# Tuning a Minibinder against Ribosome-Binding Factor A

The target was ribosome-binding factor A from Flexistipes, a bacterial protein that assists maturation of the small ribosomal subunit. The site considered here comprised a long C-terminal helix bearing both hydrophobic and charged side chains, together with nearby strands and part of an N-terminal helix.

Target sequence: MQKGGYRDRRVAELLRQEISKLAEFSIKDPRVSGAVIVKVNVTKDLSLARVYVRSMFEDNLDEVLEGLKSSTGFIISQLNKKIRIRKIPDLEFIKDDTIEVASRIEELIEEIHKSDERNN

Starting sequence of the 82-residue binder: MSEKEREEAIENFLEAFEKVLIKKGDELFDSPKEKYKKAILKLLEEMGFSKEDREYILEEIIDMVEDAKEDPEFLEKVKKAR

All structures and effects on binding described here were computed by a predictive model, and none was measured at the bench. Each trial mutated the working design, meaning the best binder found so far. Initially this was the starting sequence, which could not be placed reliably on the target.

## Trial 1: E27→R and S31→V

E27→R reversed a charge in binder helix 2, and S31→V made a loop residue hydrophobic. Neither original residue had assignable contacts. The pair was about level with the working design by the score and was dropped. The binder's position remained uncertain.

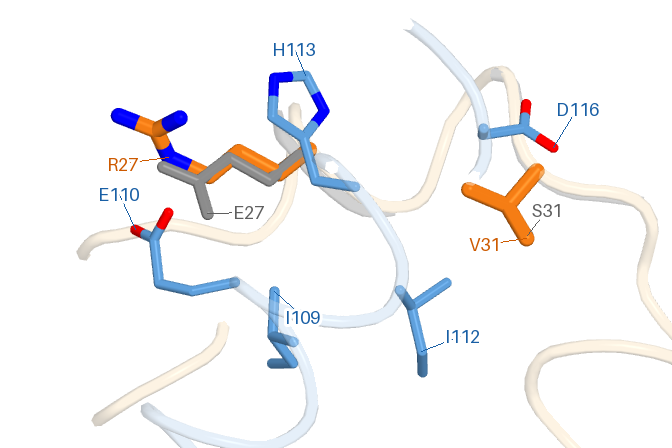
E27→R and S31→V near target I109, H113 and D116, with the old binder laid onto the new pose, old side chains in gray, new ones in orange and target residues in blue. These views use one predicted model apiece and draw its polar contacts as dashes; only those that persist from model to model count as bonds in the text.

## Trial 2: A16→Q

In binder helix 1, A16→Q replaced a methyl group of unknown contacts with a longer, polar side chain. By the score, little changed, and alanine stayed. Glutamine offered hydrogen-bonding groups, but no dependable docking emerged.

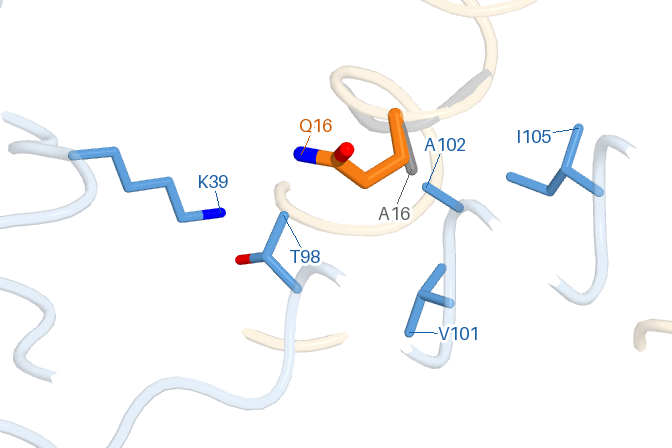
A16→Q near target T98, V101 and A102, with the old binder laid onto the new pose.

## Trial 3: D30→S and S31→T

D30→S removed a negative charge from a binder loop, while S31→T added a methyl group next door. Neither position had an established partner. The variant was comparable by the score and was set aside, still lacking a defined binding mode.

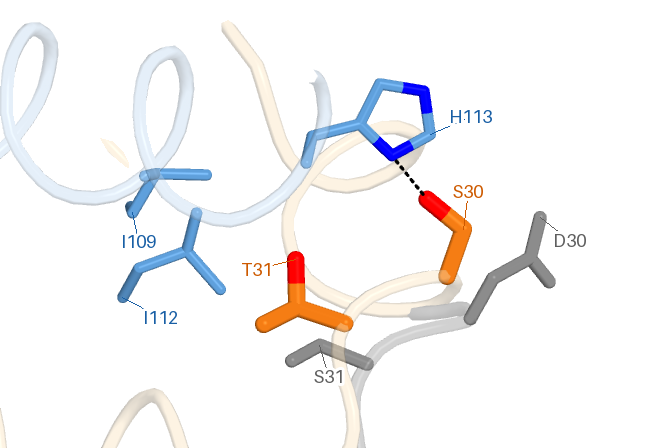
D30→S and S31→T near target I109, I112 and H113, with the old binder superimposed on the new pose.

## Trial 4: N12→L

N12→L exchanged an amide in binder helix 1, its contacts undetermined, for a hydrocarbon of similar size. The result was a near tie by the score, so asparagine remained. The extra hydrophobic surface did not settle the binder on the target.

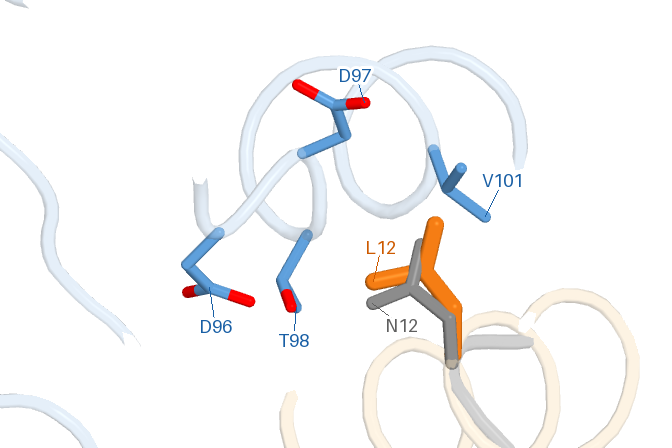
N12→L beside target D96, T98 and V101, with the old binder laid onto the new pose.

## Trial 5: F17→E

F17→E put a carboxylate in place of an aromatic ring in binder helix 1, again with no known partner. The score hardly moved, and the mutation was discarded. Because neither version docked convincingly, the tie said little about the value of the ring.

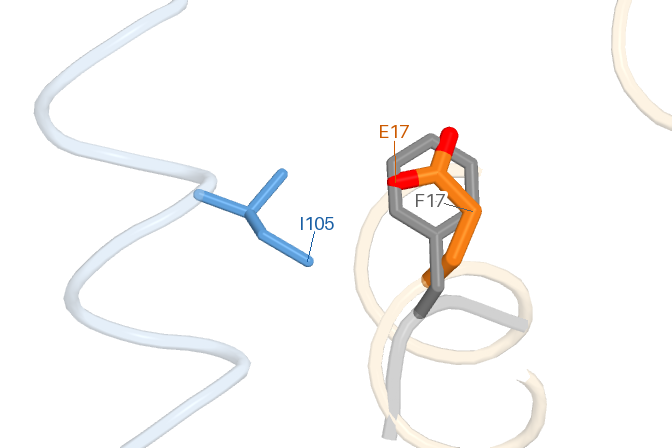
F17→E beside target I105, with the old binder overlaid on the new pose.

## Trial 6: Y36→M

Y36→M substituted flexible methionine for a tyrosine of unresolved contacts in binder helix 3. The two designs were roughly equal by the score, and tyrosine was retained. The complex remained too uncertain to interpret.

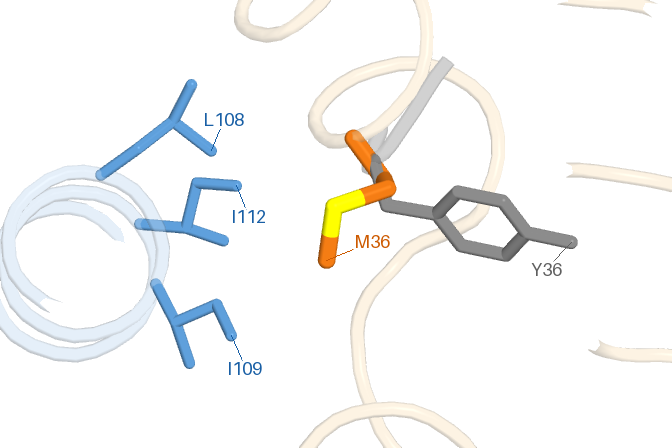
Y36→M near target L108, I109 and I112, with the old binder laid onto the new pose.

## Trial 7: E5→N

Near the start of binder helix 1, E5→N shortened and neutralized a glutamate that had no identifiable partner. This made no appreciable difference by the score and was not adopted. The binder still had no reliable orientation.

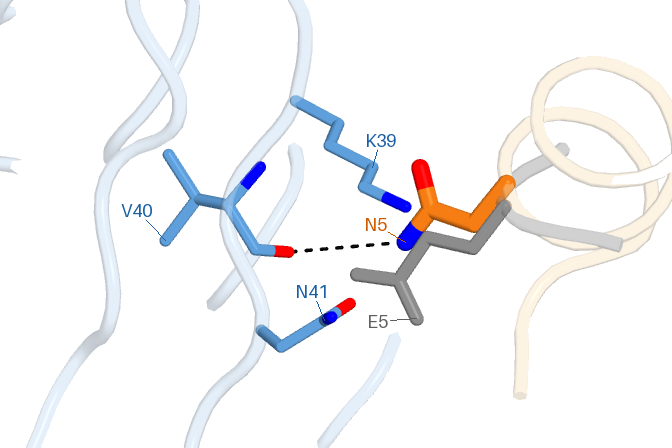
E5→N near target K39, V40 and N41, with the old binder superimposed on the new pose.

## Trial 8: A16→W and L43→W

A16→W and L43→W introduced tryptophans into binder helices 1 and 3, at positions whose contacts were unknown. The variant was inferior by the score and was rejected. Two large rings may have been hard to accommodate, but no trustworthy structure supported that inference or separated their effects.

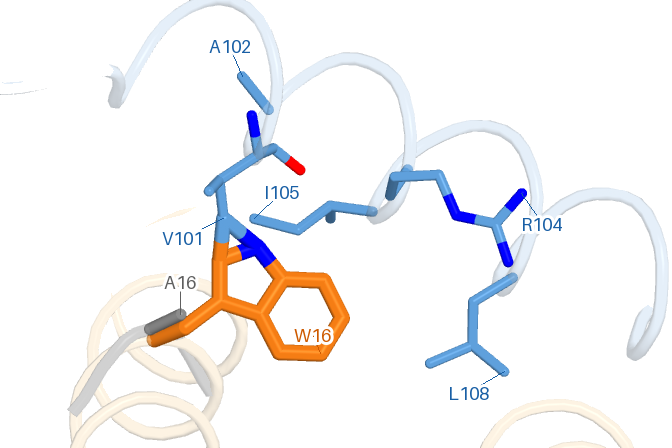
A16→W among target V101, A102 and I105, with the old binder laid onto the new pose.

## Trial 9: F13→M and L43→Y

F13→M removed a ring from binder helix 1, and L43→Y added one to helix 3. Neither old residue had defined contacts. By the score the pair was essentially neutral, and the starting sequence remained the working design. The docking was still unresolved.

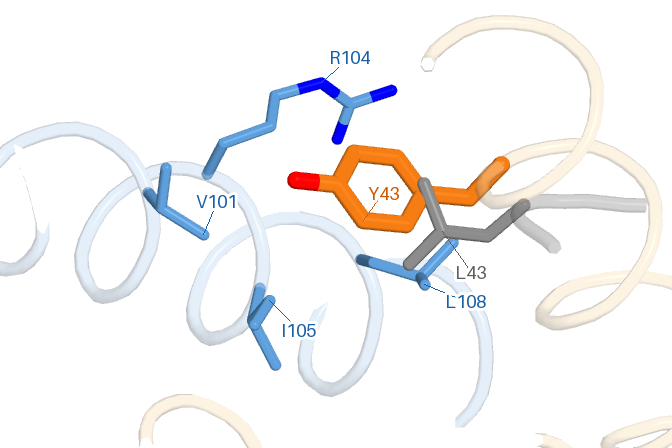
L43→Y near target V101, R104, I105 and L108.

## Trial 10: K4→S and L14→I

In binder helix 1, K4→S replaced a long cationic side chain with a small hydroxyl-bearing one, and L14→I moved a branch point toward the backbone. The old residues had no assignable partners. This variant was superior by the score and became the working design.

The binder now adopted a credible pose, with helix 1 lying against the target's C-terminal helix. Yet neither S4 nor I14 touched the target consistently, so their contacts did not explain the gain. Removing a positive charge or adjusting the binder's internal packing might have contributed.

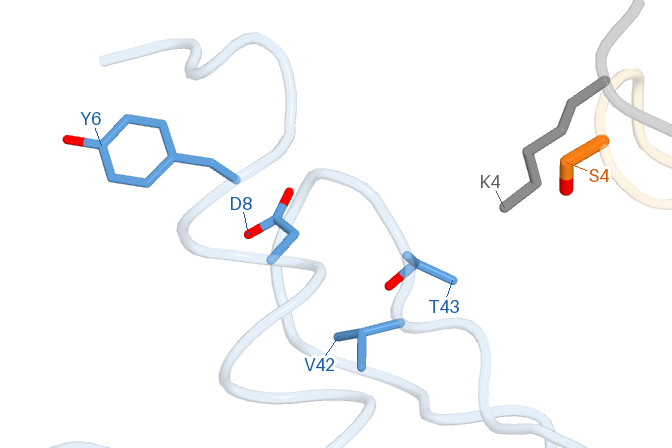
K4→S with target Y6, D8, V42 and T43.

## Trial 11: F17→L

F17→L reduced a side chain in binder helix 1 that now rested against target I105. The mutation proved inferior by the score, and phenylalanine was kept.

With leucine, the binder lost its defined position. Hydrophobicity alone was apparently insufficient, and the broader ring probably filled the space beside I105 better. F17→E had presumably been neutral in trial 5 because there was no settled interface to disrupt.

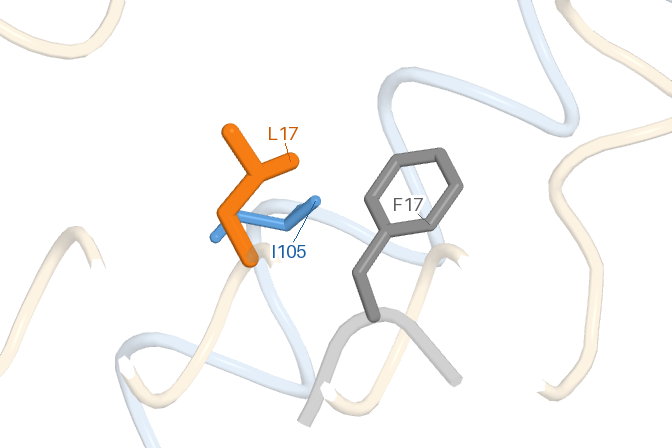
F17→L beside target I105.

## Trial 12: K23→A and E27→T

K23→A truncated a lysine in binder helix 1 that formed a salt bridge with target E106. E27→T altered a helix 2 residue that lay against target H113 and shared a backbone hydrogen bond with it. By the score the pair was inferior, and it was not carried forward.

The variant could no longer be placed with confidence. These polar contacts may have held the binder in register along the target helix, although either mutation could have caused the loss.

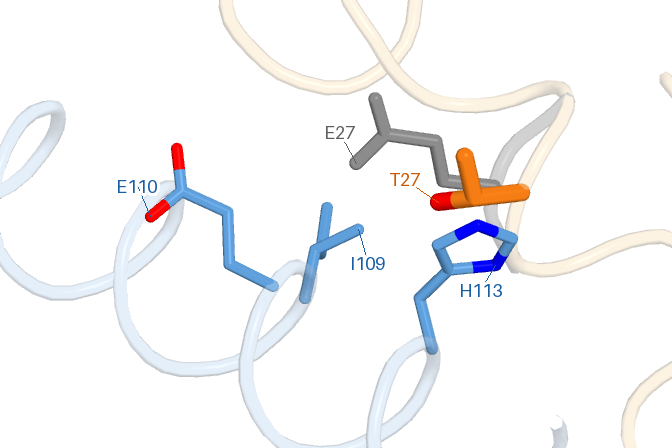
E27→T near target I109, E110 and H113, with the variant laid onto the earlier design's pose.

## Trial 13: E8→D and I40→F

E8→D shortened an acid in binder helix 1 that paired with target K39. I40→F enlarged a helix 3 residue that only grazed target L108. The combination was superior by the score, and both mutations entered the working design.

Binder D8 formed a salt bridge with target R50 and hydrogen bonds with Y6, N41 and Y52, while F40 nestled against target I105, L108 and I109. Elsewhere, binder E7, L43 and Y56 gained packing against target Y6, L108 and K3, respectively. The shorter acid seemed to suit the polar strands and the larger ring the hydrophobic helix face, but their contributions were not separated.

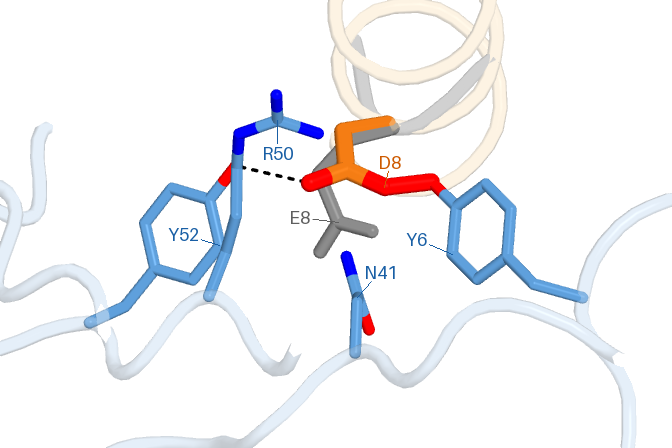
E8→D among target Y6, N41, R50 and Y52, with the old binder laid onto the new pose.

## Trial 14: S4→K and V20→D

In binder helix 1, S4→K restored lysine where serine had come to hydrogen-bond with target R50. V20→D placed a charge where valine packed against target A102, I105 and E106. The variant was far inferior by the score and was discarded.

No reliable pose survived. Lysine could have been repelled by R50, while aspartate would have had to shed water against a nonpolar surface beside the like-charged E106. Either effect might have sufficed.

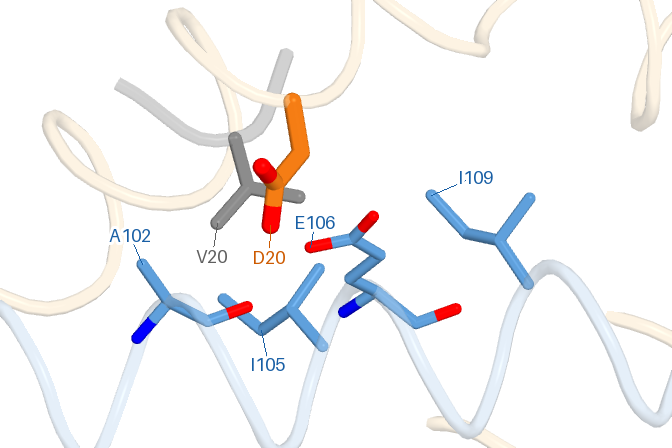
V20→D near target A102, I105, E106 and I109.

## Trial 15: E15→W

E15→W replaced a glutamate in binder helix 1, salt-bridged to target K39, with a large aromatic residue. Tryptophan was superior by the score and joined the working design.

W15 lay against target V38, K39 and T98, and binder E11 gained salt bridges with target R9 and K39. Binder N12 traded its hydrogen bond to K39 for packing against T98, while binder E7 lost contact with target Y6. A lysine offers a hydrocarbon stem as well as a charged tip, so the gain plausibly came from covering nonpolar surface while E11 took over the charge pairing.

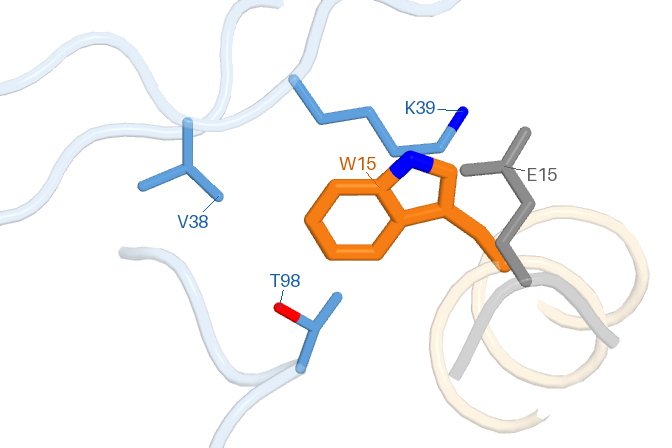
E15→W beside target V38, K39 and T98.

## Trial 16: K19→F and M47→F

K19→F changed a residue in binder helix 1 that had no persistent target contact, and M47→F changed one in helix 3 that touched target V101. By the score this design was superior, so both phenylalanines were carried forward.

F47 reached target R104 as well as V101, binder L43 gained contact with target I105, and F19 merely brushed target A102. The contacts suggested fuller packing along the target helix, although neither mutation was tested alone.

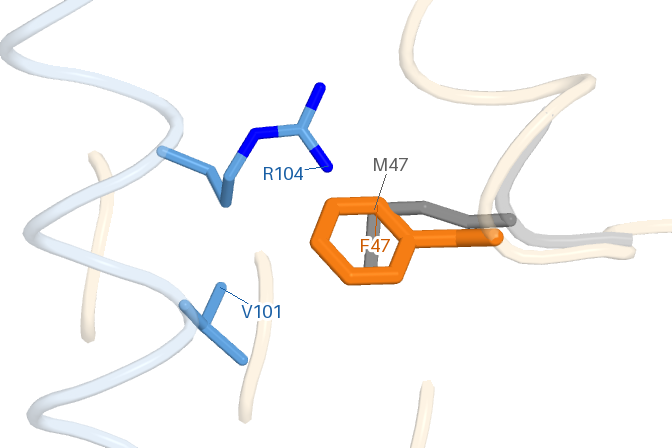
M47→F beside target V101 and R104.

## Trial 17: D8→E and K24→Q

D8→E lengthened the acid in binder helix 1 that paired with target R50 and hydrogen-bonded to N41 and Y52. K24→Q neutralized a binder loop lysine salt-bridged to target E110. The result was far inferior by the score, and the working design stood.

E8 only packed against target Y52, and Q24 against target E106. Binder S4 also lost its backbone hydrogen bond to target R50, and E11 its salt bridges to target R9 and K39. An extra methylene may have displaced this polar network, consistent with trial 13, but the missing E110 bridge could also have mattered.

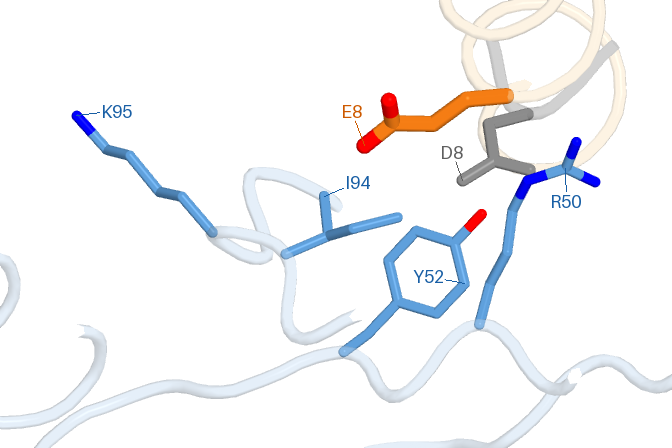
D8→E near target R50, Y52, I94 and K95, with the old binder laid onto the new pose.

## The Resulting Design

The best design overall came from trial 16 and carried K4→S, E8→D, L14→I, E15→W, K19→F, I40→F and M47→F. It was far superior to the start by the score, and its interface was predicted with confidence.

Final sequence: MSESEREDAIENFIWAFEFVLIKKGDELFDSPKEKYKKAFLKLLEEFGFSKEDREYILEEIIDMVEDAKEDPEFLEKVKKAR

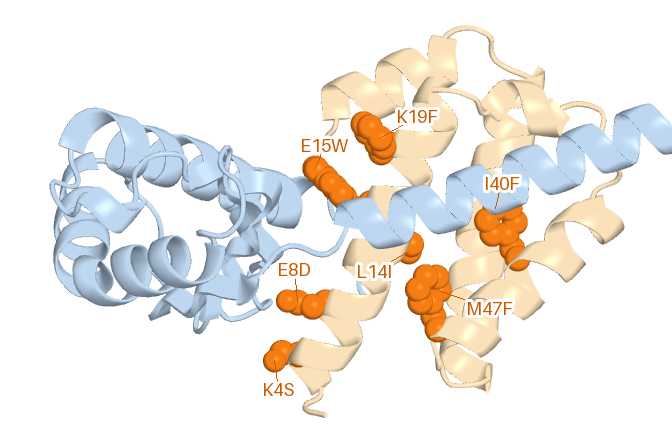
The whole final complex, with the target in pale blue, the binder in pale orange and side chains that differ from the start as orange spheres.

## What This Target Wanted from a Binder

The predictions favored broad hydrophobic coverage of target V101, A102, I105, L108, I109 and I112. The binder supplied aromatic rings at F13, F17, F40 and F47, aliphatic side chains at V20, L28 and L43, and small ones at A16 and A39.

At the target's strands, the predictions favored short polar residues, with binder S4 engaging target R50 and binder D8 engaging N41, R50 and Y52. Target K39 accommodated both a large ring, W15, and an acid, E11. Complementary charges lined the edges, where binder E11 and E18 paired with target R9, and binder K23, K24, K35 and E46 paired with target E106, E110, D116 and R104, respectively.

The clearest change to avoid was trading the binder's F17 for leucine. The predictions also disfavored tryptophans at binder positions 16 and 43, alanine at 23 with threonine at 27, and especially lysine at 4 with aspartate at 20, or glutamate at 8 with glutamine at 24. Each of those warnings applied to the pair as tested.